A histidine on a helix near the C-terminus, surrounded by leucines and glutamates, marks the binding site on the glutaredoxin-like domain (DUF836) from Nitrincola. The binder is an antibody Fv. All the complex structures are predicted, and all effects on binding are computed from them rather than measured.

Target sequence: MLKLELMSTEGCHLCDEAEAVLQLSLPADQVEIDWVDIAYDDALMDQFATRIPVLYCPSTAQALDWPFSPEDVHAFLTSVLEG

Starting Fv: VH: QVQLKESGPGLVAPSQSLSITCTVSGLSLSKISINWVRQPPGKGLEWLGMIYARGFITYNSTLKSRLSISKDNSKSQIFLKMNSLQTIDDARYYCVREILKYPELKYWGQGTLVTVSA VL: QAVVTQESALTTSPGETVTLTCRSSTGAVTTAFFANWVQEKPDHLFTGLIGATSNRIPGVPARFSGSLIGDKAALTITGAQTEDEAIYFCALYFQLQWVFGGGTKLTVL

The two are predicted to dock like this:
């Protein structure tokens, strides 16, 4: 199972839009997405605070910055899985 | 030249498990992705699943509960296991290779015929 | 689950141009679906023709081309030959899964 993280925070309208795109784009039974609140981690804030929402793959360190369409998500997943 | 060869049991009794091996020559499995596809007699093609170069696996969602894909890079082999076979699983089973950074069904093996009968 | 639809059969003549189409139940086919075209000849010989909508696979004759036409993926054979009589499958990549169409039987008379 592929594990991804959505870098986000509470009250982020763009993060809500990003989650909706991901729900339409991903097979929930084959990809796991953890919603990550960066507000509780200084290192994540340093890295992502001005960039959120960000779809992140921890195993490859690849990131997809907002805005992204379903097509962009698909291309990102292909890159992560194929390398 | 990269070559793909499927080998399987031929005949399987109903309710038993299927194991098929795809042997790849000419390229490392760490650099390629392999799809499993089947064709029932006189019918079209059905994708079963895929193992990516990095080891991730995706399955046909309608068959996922019965399928298992794995590989052994050192033996250059990819394995398909399917449980609880019935006659609807009669088919020729193929492994299909891609080498690009995007999904592609480029190079096909010869396929191996599996018949489910009492 | 997405359904991919192709013409069940088409007939053409040597030298004619014929176009096969591939439609998705999810809506318009875009380049993000990575449309592939695969040829089946006797006995169970499968050959990839087109990947990524329009990318001709090496060794495939130049008369085969892939494109998007309207909301569909398309395979065009310009100047069909008798050896092109075969079954042609379209495959679309959606949500990390391949979905095949039912195949189009092309007869060349």
């Amino acid at each position: 199972m592929l594990k991804l993280e959505l870098m986000s925070t509470e009250g982020c309208h763009l993060c809500d839009e990003a989650e909706a795109v991901l729900q339409l784009s991903l097979p929930a039974d084959q990809v796991e997405i953890d919603w990550v609140d960066i507000a509780y981690d200084d290192a994540l804030m340093d890295q992502f605070a001005t960039r959120i929402p960000v779809l992140y793959c921890p195993s490859t360190a690849q990131a997809l910055d907002w805005p992204f369409s379903p097509e962009d998500v698909h291309a990102f997943l292909t890159s992560v899985l194929e390398g | 030249q990269v070559q793909l060869k499927e080998s399987g049991p031929g005949l399987v009794a109903p309710s038993q498990s299927l194991s098929i091996t795809c042997t790849v020559s000419g390229l490392s499995l760490s650099k390629i992705s392999i799809n499993w596809v089947r064709q029932p007699p006189g019918k079209g093609l059905e994708w079963l699943g895929m193992i990516y170069a990095r080891g991730f696996i995706t399955y046909n969602s309608t068959l996922k509960s019965r399928l298992s894909i794995s590989k052994d890079n050192s033996k250059s082999q990819i394995f398909l296991k399917m449980n609880s076979l019935q006659t609807i699983d009669d088919a020729r089973y193929y492994c299909v290779r891609e080498i690009l950074k995007y999904p592609e069904l480029k190079y096909w093996g010869q396929g191996t015929l599996v018949t489910v009968s009492a | 689950q997405a359904v991919v639809t192709q013409e069940s059969a088409l007939t053409t003549s040597p030298g004619e141009t014929v176009t096969l189409t591939c439609r998705s139940s999810t809506g318009a086919v875009t380049t993000a679906f990575f449309a592939n075209w695969v040829q089946e000849k006797p006995d169970h010989l499968f050959t990839g023709l087109i990947g990524a909508t329009s990318n001709r696979i090496p060794g495939v004759p130049a008369r085969f081309s892939g494109s998007l036409i309207g909301d569909k993926a398309a395979l065009t054979i310009t100047g069909a030959q008798t050896e092109d009589e075969a079954i042609y499958f379209c495959a679309l990549y959606f949500q990390l899964q391949w979905v095949f169409g039912g195949g189009t039987k092309l007869t060349v008379l």

Binder residues are labelled heavy or light and numbered sequentially along each chain. At the start, light F34 and Y93 lie against the histidine, target H74. Heavy Y52, R54 and F56 gather around target L81, while light Q95 and L96 meet target P27. Each variant is built on and compared with the incumbent, the best design so far.

## Variant 1: heavy 100, light 32 and 97

Following heavy L100→M + light A32→P + light Q97→L, predicted binding is enhanced, and the variant becomes the incumbent. Heavy L100 only grazes target E82, whereas methionine lies along H74, L77, T78, L81 and E82, its backbone hydrogen-bonding to H74. A flexible, unbranched side chain plausibly suits this helical face. Light 32 also shifts from target E71 to P70, and light 97 settles against target P27, so no single swap can take the credit.

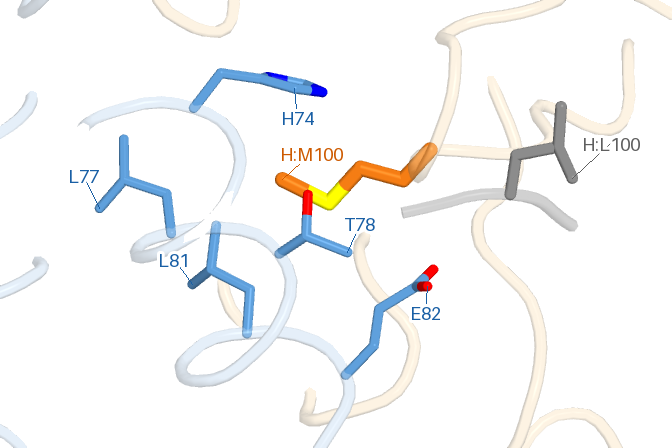
Heavy L100→M by target H74, L77 and L81, with the old binder laid onto the new pose, the old side chain gray, the new orange and target residues blue. These views use one predicted model apiece and draw its polar contacts as dashes; the text goes by what most predictions agree on, which may be fewer bonds.

## Variant 2: heavy 58, light 34

Owing to heavy T58→N + light F34→Y, the modelled complex strengthens, and both swaps are kept. Heavy 58 still meets target Q30, while light 34 keeps target H74 and leaves E71. The gain may come from new hydrogen bonds elsewhere, joining light T31 to target E71 and heavy R54 to the target S79 backbone.

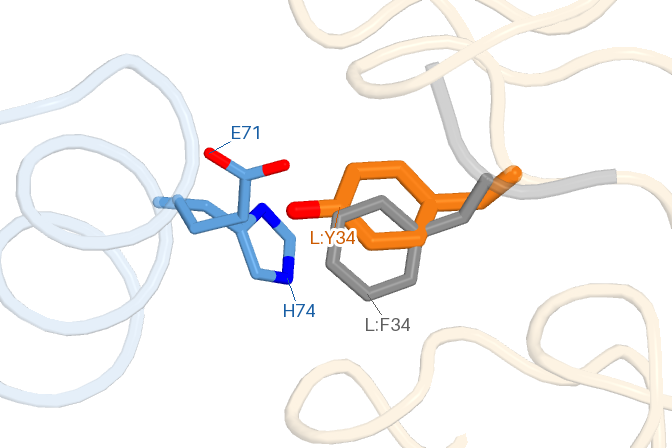
Light F34→Y beside target E71 and H74.

## Variant 3: heavy 57, light 96

What heavy I57→F + light L96→K does is sharply reduce predicted binding, and the incumbent stands. The variant cannot be placed reliably, so its contacts are unknown. Heavy I57 hardly reaches the target, but light L96 rests on target P27 and L77, a nonpolar patch probably inhospitable to lysine.

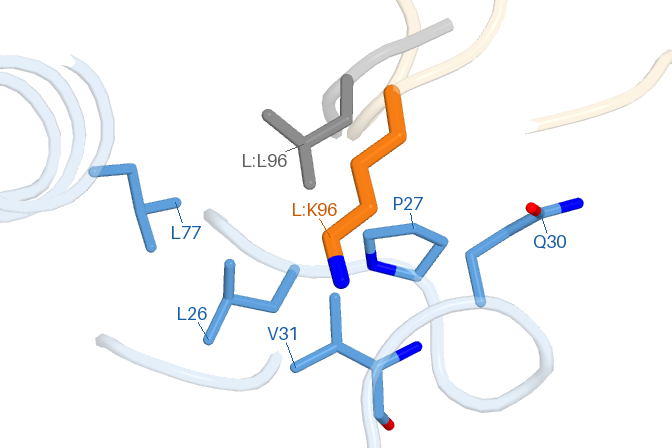
Light L96→K, laid onto the incumbent's pose, near target P27 and L77.

## Variant 4: light 34, 93 and 96

Light Y34→F + light Y93→E + light L96→R is strongly unfavorable for predicted binding and is dropped. No dependable pose emerges. Charges replace a ring against target H74 and a leucine against target P27 and L77, and stripping water from them would likely be costly.

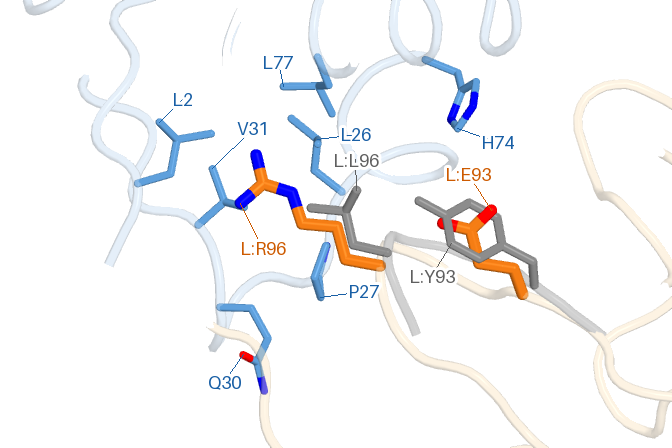
Light L96→R and Y93→E, laid onto the incumbent's pose, near target P27, H74 and L77.

## Variant 5: heavy 52, 56 and 58

Following heavy Y52→H + heavy F56→L + heavy N58→T, predicted binding is greatly reduced, and the incumbent remains. Both original rings contact target L81, with heavy F56 also reaching target M1 and L2. Smaller replacements may cover this patch poorly, though the new geometry is uncertain.

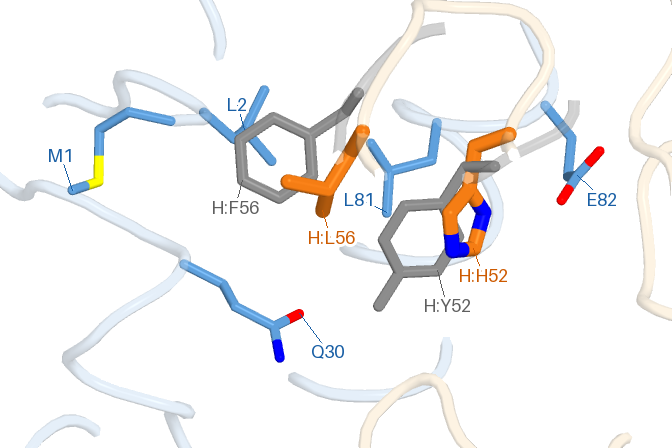
Heavy F56→L and Y52→H near target M1, L2 and L81.

## Variant 6: heavy 32 and 54, light 95

Owing to heavy I32→R + heavy R54→Y + light Q95→F, the modelled complex weakens severely, and the swaps are discarded. No pose is trustworthy. In the incumbent, heavy I32 is peripheral, but heavy R54 hydrogen-bonds to the target backbone at S79 and V80, as light Q95 does at Q23 and L26. Phenylalanine cannot reproduce glutamine's bonds, which may contribute.

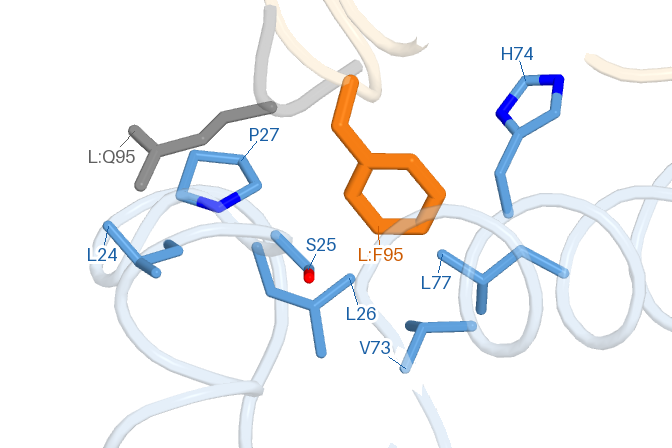
Light Q95→F, laid onto the incumbent's pose, near target L24, S25, L26 and P27.

## Variant 7: heavy 59, light 93

The effect of heavy Y59→W + light Y93→F is to reduce predicted binding, so the pair is set aside. Heavy 59 keeps its backbone hydrogen bond to target Q30, and light 93 stays against target H74. Elsewhere, heavy R54 gains contact with target E82 but loses its bond to S79, a possible cost.

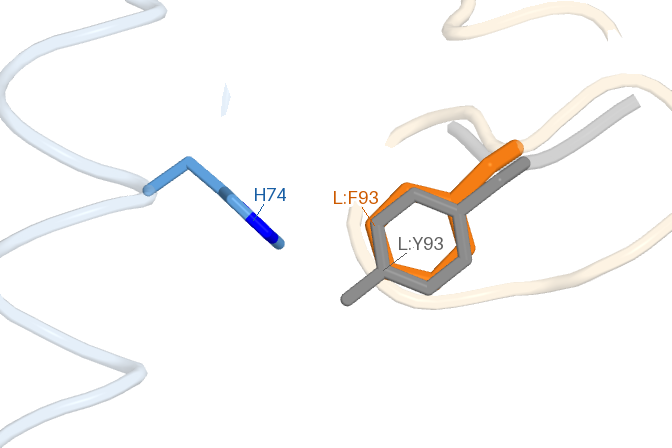
Light Y93→F beside target H74.

## Variant 8: heavy 54, 56 and 98

Heavy R54→K + heavy F56→I + heavy E98→F is favorable for predicted binding and gives a new incumbent. Lysine gives up arginine's bonds to target S79 and V80, keeps the backbone pairing with L81 and lies against E82. Isoleucine retains target L2 and L81 but not M1. Heavy 98 only skirts target E82 in either form, yet removing its negative charge may relieve repulsion.

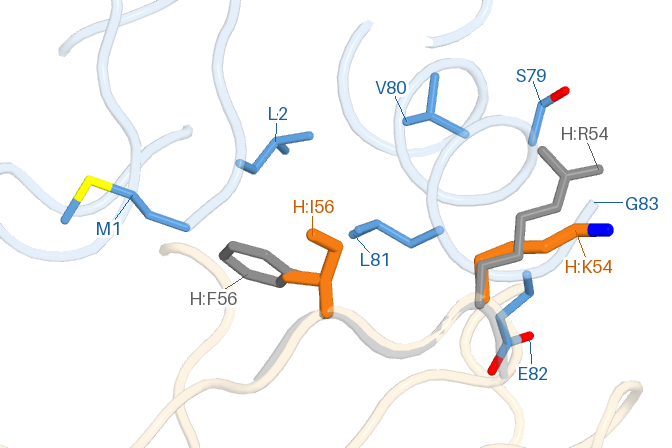
Heavy R54→K and F56→I near target L2, L81 and E82.

## Variant 9: heavy 58 and 99

Following heavy N58→S + heavy I99→V, predicted binding is reduced, and neither swap is kept. Serine hydrogen-bonds to target Q30 where asparagine rested against it, heavy 99 remains marginal, and light L96 loses target L26. The new bond apparently fails to repay the lost packing.

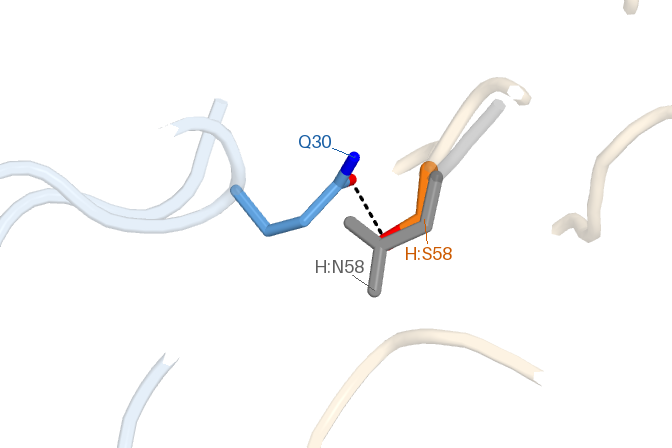
Heavy N58→S beside target Q30.

## Variant 10: heavy 33, 56 and 57

Owing to heavy S33→W + heavy I56→V + heavy I57→V, the modelled complex weakens greatly, and the incumbent holds. Without a credible pose, causes are tentative. Tryptophan puts bulk where serine hydrogen-bonds to target E82, and heavy V56 has less reach toward target L2 and L81.

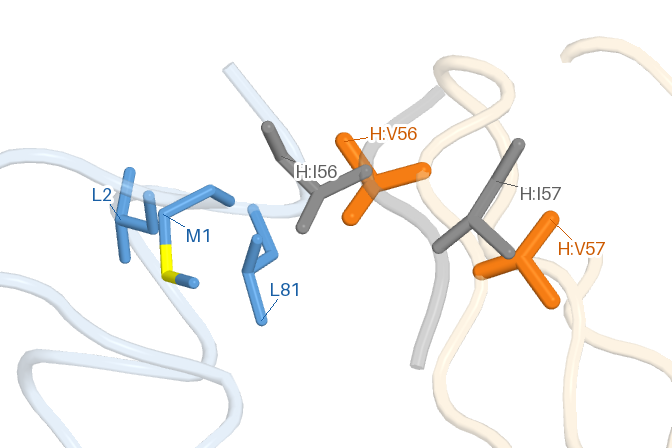
Heavy I56→V and I57→V with target M1, L2 and L81.

## Variant 11: heavy 101, light 95

What heavy K101→N + light Q95→I does is cut predicted binding steeply, and it is rejected. The variant's placement is unresolved. Isoleucine cannot make glutamine's side-chain bond to the target Q23 backbone. Heavy K101 only brushes the target, though its charge may complement E82 there.

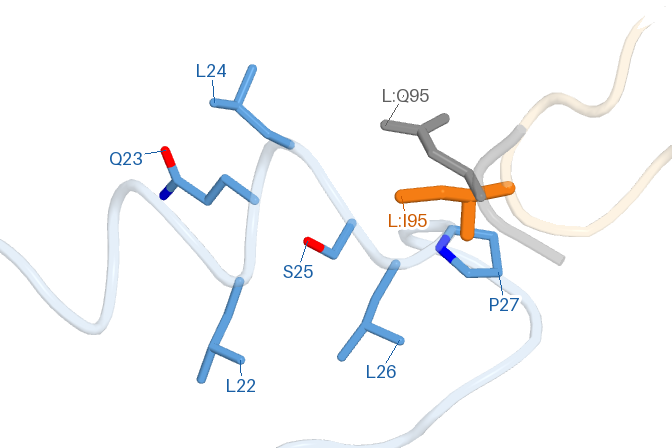
Light Q95→I, laid onto the incumbent's pose, along target L22 to P27.

## Variant 12: heavy 59, light 31 and 93

Heavy Y59→N + light T31→I + light Y93→D is highly unfavorable for predicted binding and goes no further. No convincing complex is found. Light 31 loses the hydroxyl suited to bonding with target E71, and light 93 loses its ring against target H74. Either could matter, as could the heavy swap.

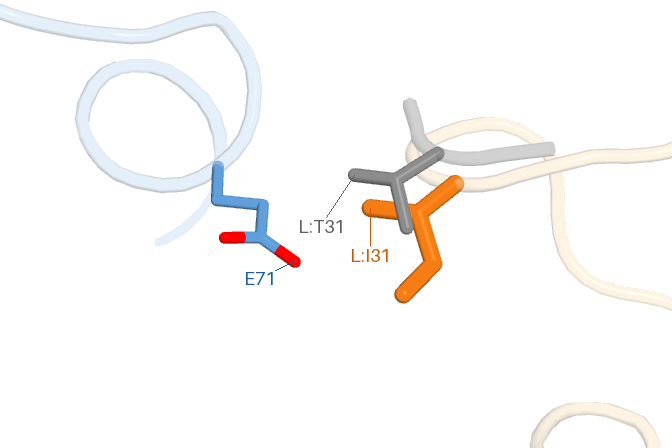
Light T31→I beside target E71.

## Variant 13: heavy 103

Following heavy P103→M alone, predicted binding is greatly reduced, so proline stays. Both residues touch target H74, and the contacts do not explain the loss. Proline's rigidity may hold the heavy CDR3 loop in shape.

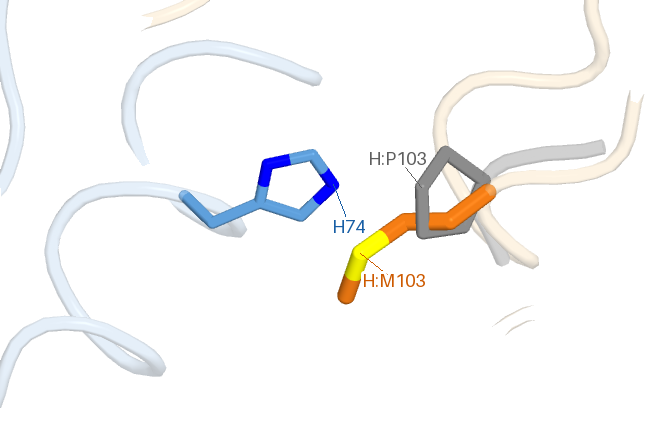
Heavy P103→M beside target H74.

## Variant 14: light 93

Owing to light Y93→F, the modelled complex strengthens, and the swap joins the incumbent. Either ring lies against target H74, suggesting that the hydroxyl is unhelpful there. This points to heavy Y59→W as the liability in variant 7, although the background has since changed.

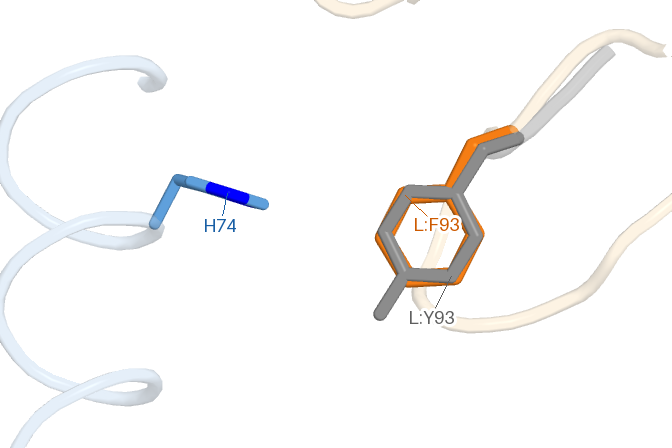
Light Y93→F against target H74.

## Variant 15: heavy 52 and 58

The effect of heavy Y52→F + heavy N58→I is to boost predicted binding, and both carry forward. Phenylalanine keeps the contact with target L81. Isoleucine fits against target Q30, which asparagine by now scarcely reaches. That closer fit may outweigh the lost contact between light L96 and target L77.

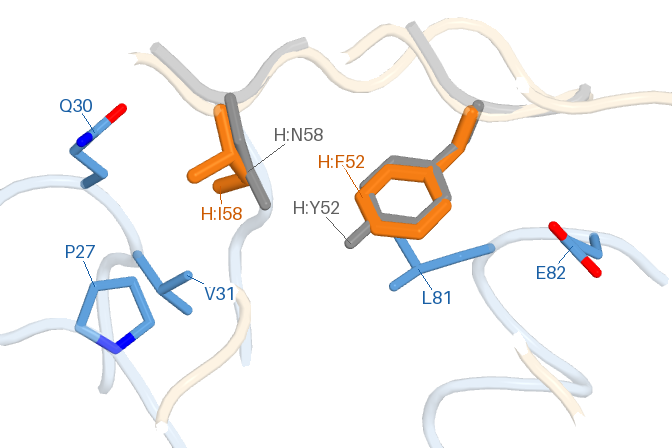
Heavy Y52→F and N58→I near target Q30 and L81.

## Variant 16: heavy 58 and 98, light 32

Heavy I58→T + heavy F98→P + light P32→T is very unfavorable for predicted binding, leaving the incumbent in place. Heavy 58 recedes from target Q30, and light 32 trades target L24 for E71. Despite new hydrogen bonds elsewhere, heavy S33 loses its bond to target E82, and heavy M100 parts from target H74. Proline at heavy 98 may distort the loop carrying that methionine.

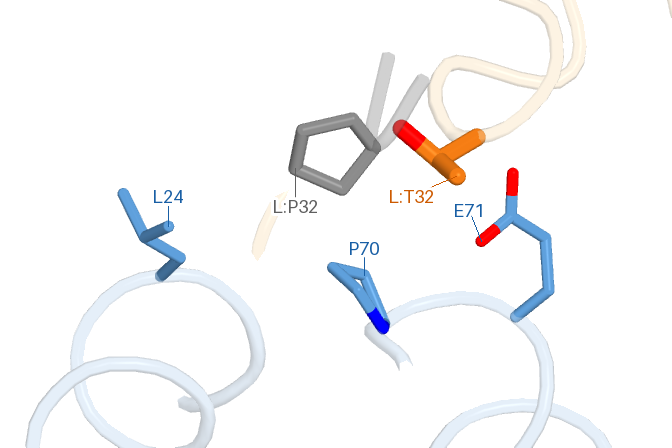
Light P32→T near target L24, P70 and E71.

## Variant 17: heavy 58 and 100, light 97

Following heavy I58→T + heavy M100→L + light L97→V, predicted binding is reduced, and the swaps are dropped. Threonine still meets target Q30, but leucine misses target L77 and valine loses target P27. Light L96 picks up target L77 and L81 at the expense of L26, apparently without making up for the shorter side chains.

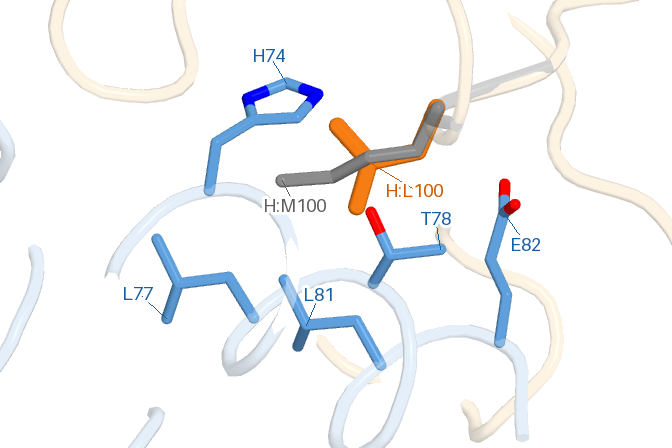
Heavy M100→L along target H74, L77, T78, L81 and E82.

## Variant 18: heavy 52 and 59, light 34

Owing to heavy F52→Q + heavy Y59→F + light Y34→K, the modelled complex weakens markedly, and the incumbent is retained. No reliable arrangement is found. Flexible polar side chains replace the rings against target L81 and H74, probably sacrificing packing at both.

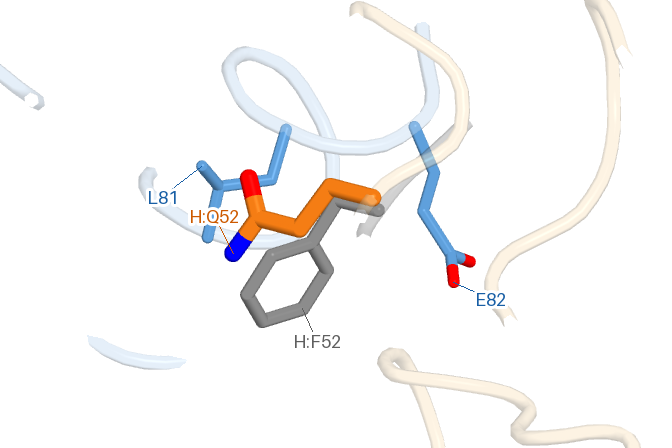
Heavy F52→Q, laid onto the incumbent's pose, near target L81 and E82.

## What the target asks of a binder

The best design is variant 15, predicted to bind far better than the start. It carries heavy Y52→F + R54→K + F56→I + T58→I + E98→F + L100→M and light A32→P + F34→Y + Y93→F + Q97→L.

Final Fv: VH: QVQLKESGPGLVAPSQSLSITCTVSGLSLSKISINWVRQPPGKGLEWLGMIFAKGIIIYNSTLKSRLSISKDNSKSQIFLKMNSLQTIDDARYYCVRFIMKYPELKYWGQGTLVTVSA VL: QAVVTQESALTTSPGETVTLTCRSSTGAVTTPFYANWVQEKPDHLFTGLIGATSNRIPGVPARFSGSLIGDKAALTITGAQTEDEAIYFCALFFQLLWVFGGGTKLTVL

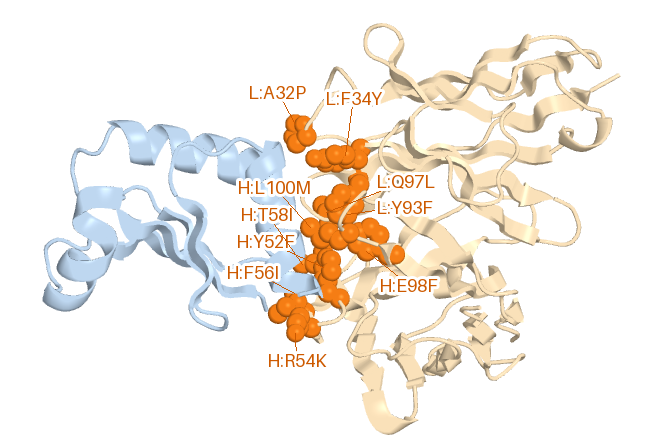
The final complex, with the target pale blue, the binder pale orange and side chains that differ from the start as orange spheres.

The predictions favor largely nonpolar cover for the target helix from H74 to L81. Methionine at heavy 100 runs along it, while light Y34, light F93 and heavy P103 surround the histidine, and heavy F52 and I56 cover target L81. Beside the helix, they favor leucines at light 96 and 97 against target P27, and isoleucine at heavy 58 against target Q30.

Polar side chains are favored where they have partners: heavy S33 and K54 at target E82, light T31 at target E71, and light Q95 at the target Q23 backbone.

The predictions argue against charges at light 34, 93 or 96, nonpolar residues at light 95, bulk at heavy 33, glutamate or proline at heavy 98, and methionine at heavy 103. Only the preferences for light F93 and heavy P103 rest on single swaps, and the others are inferred from combinations.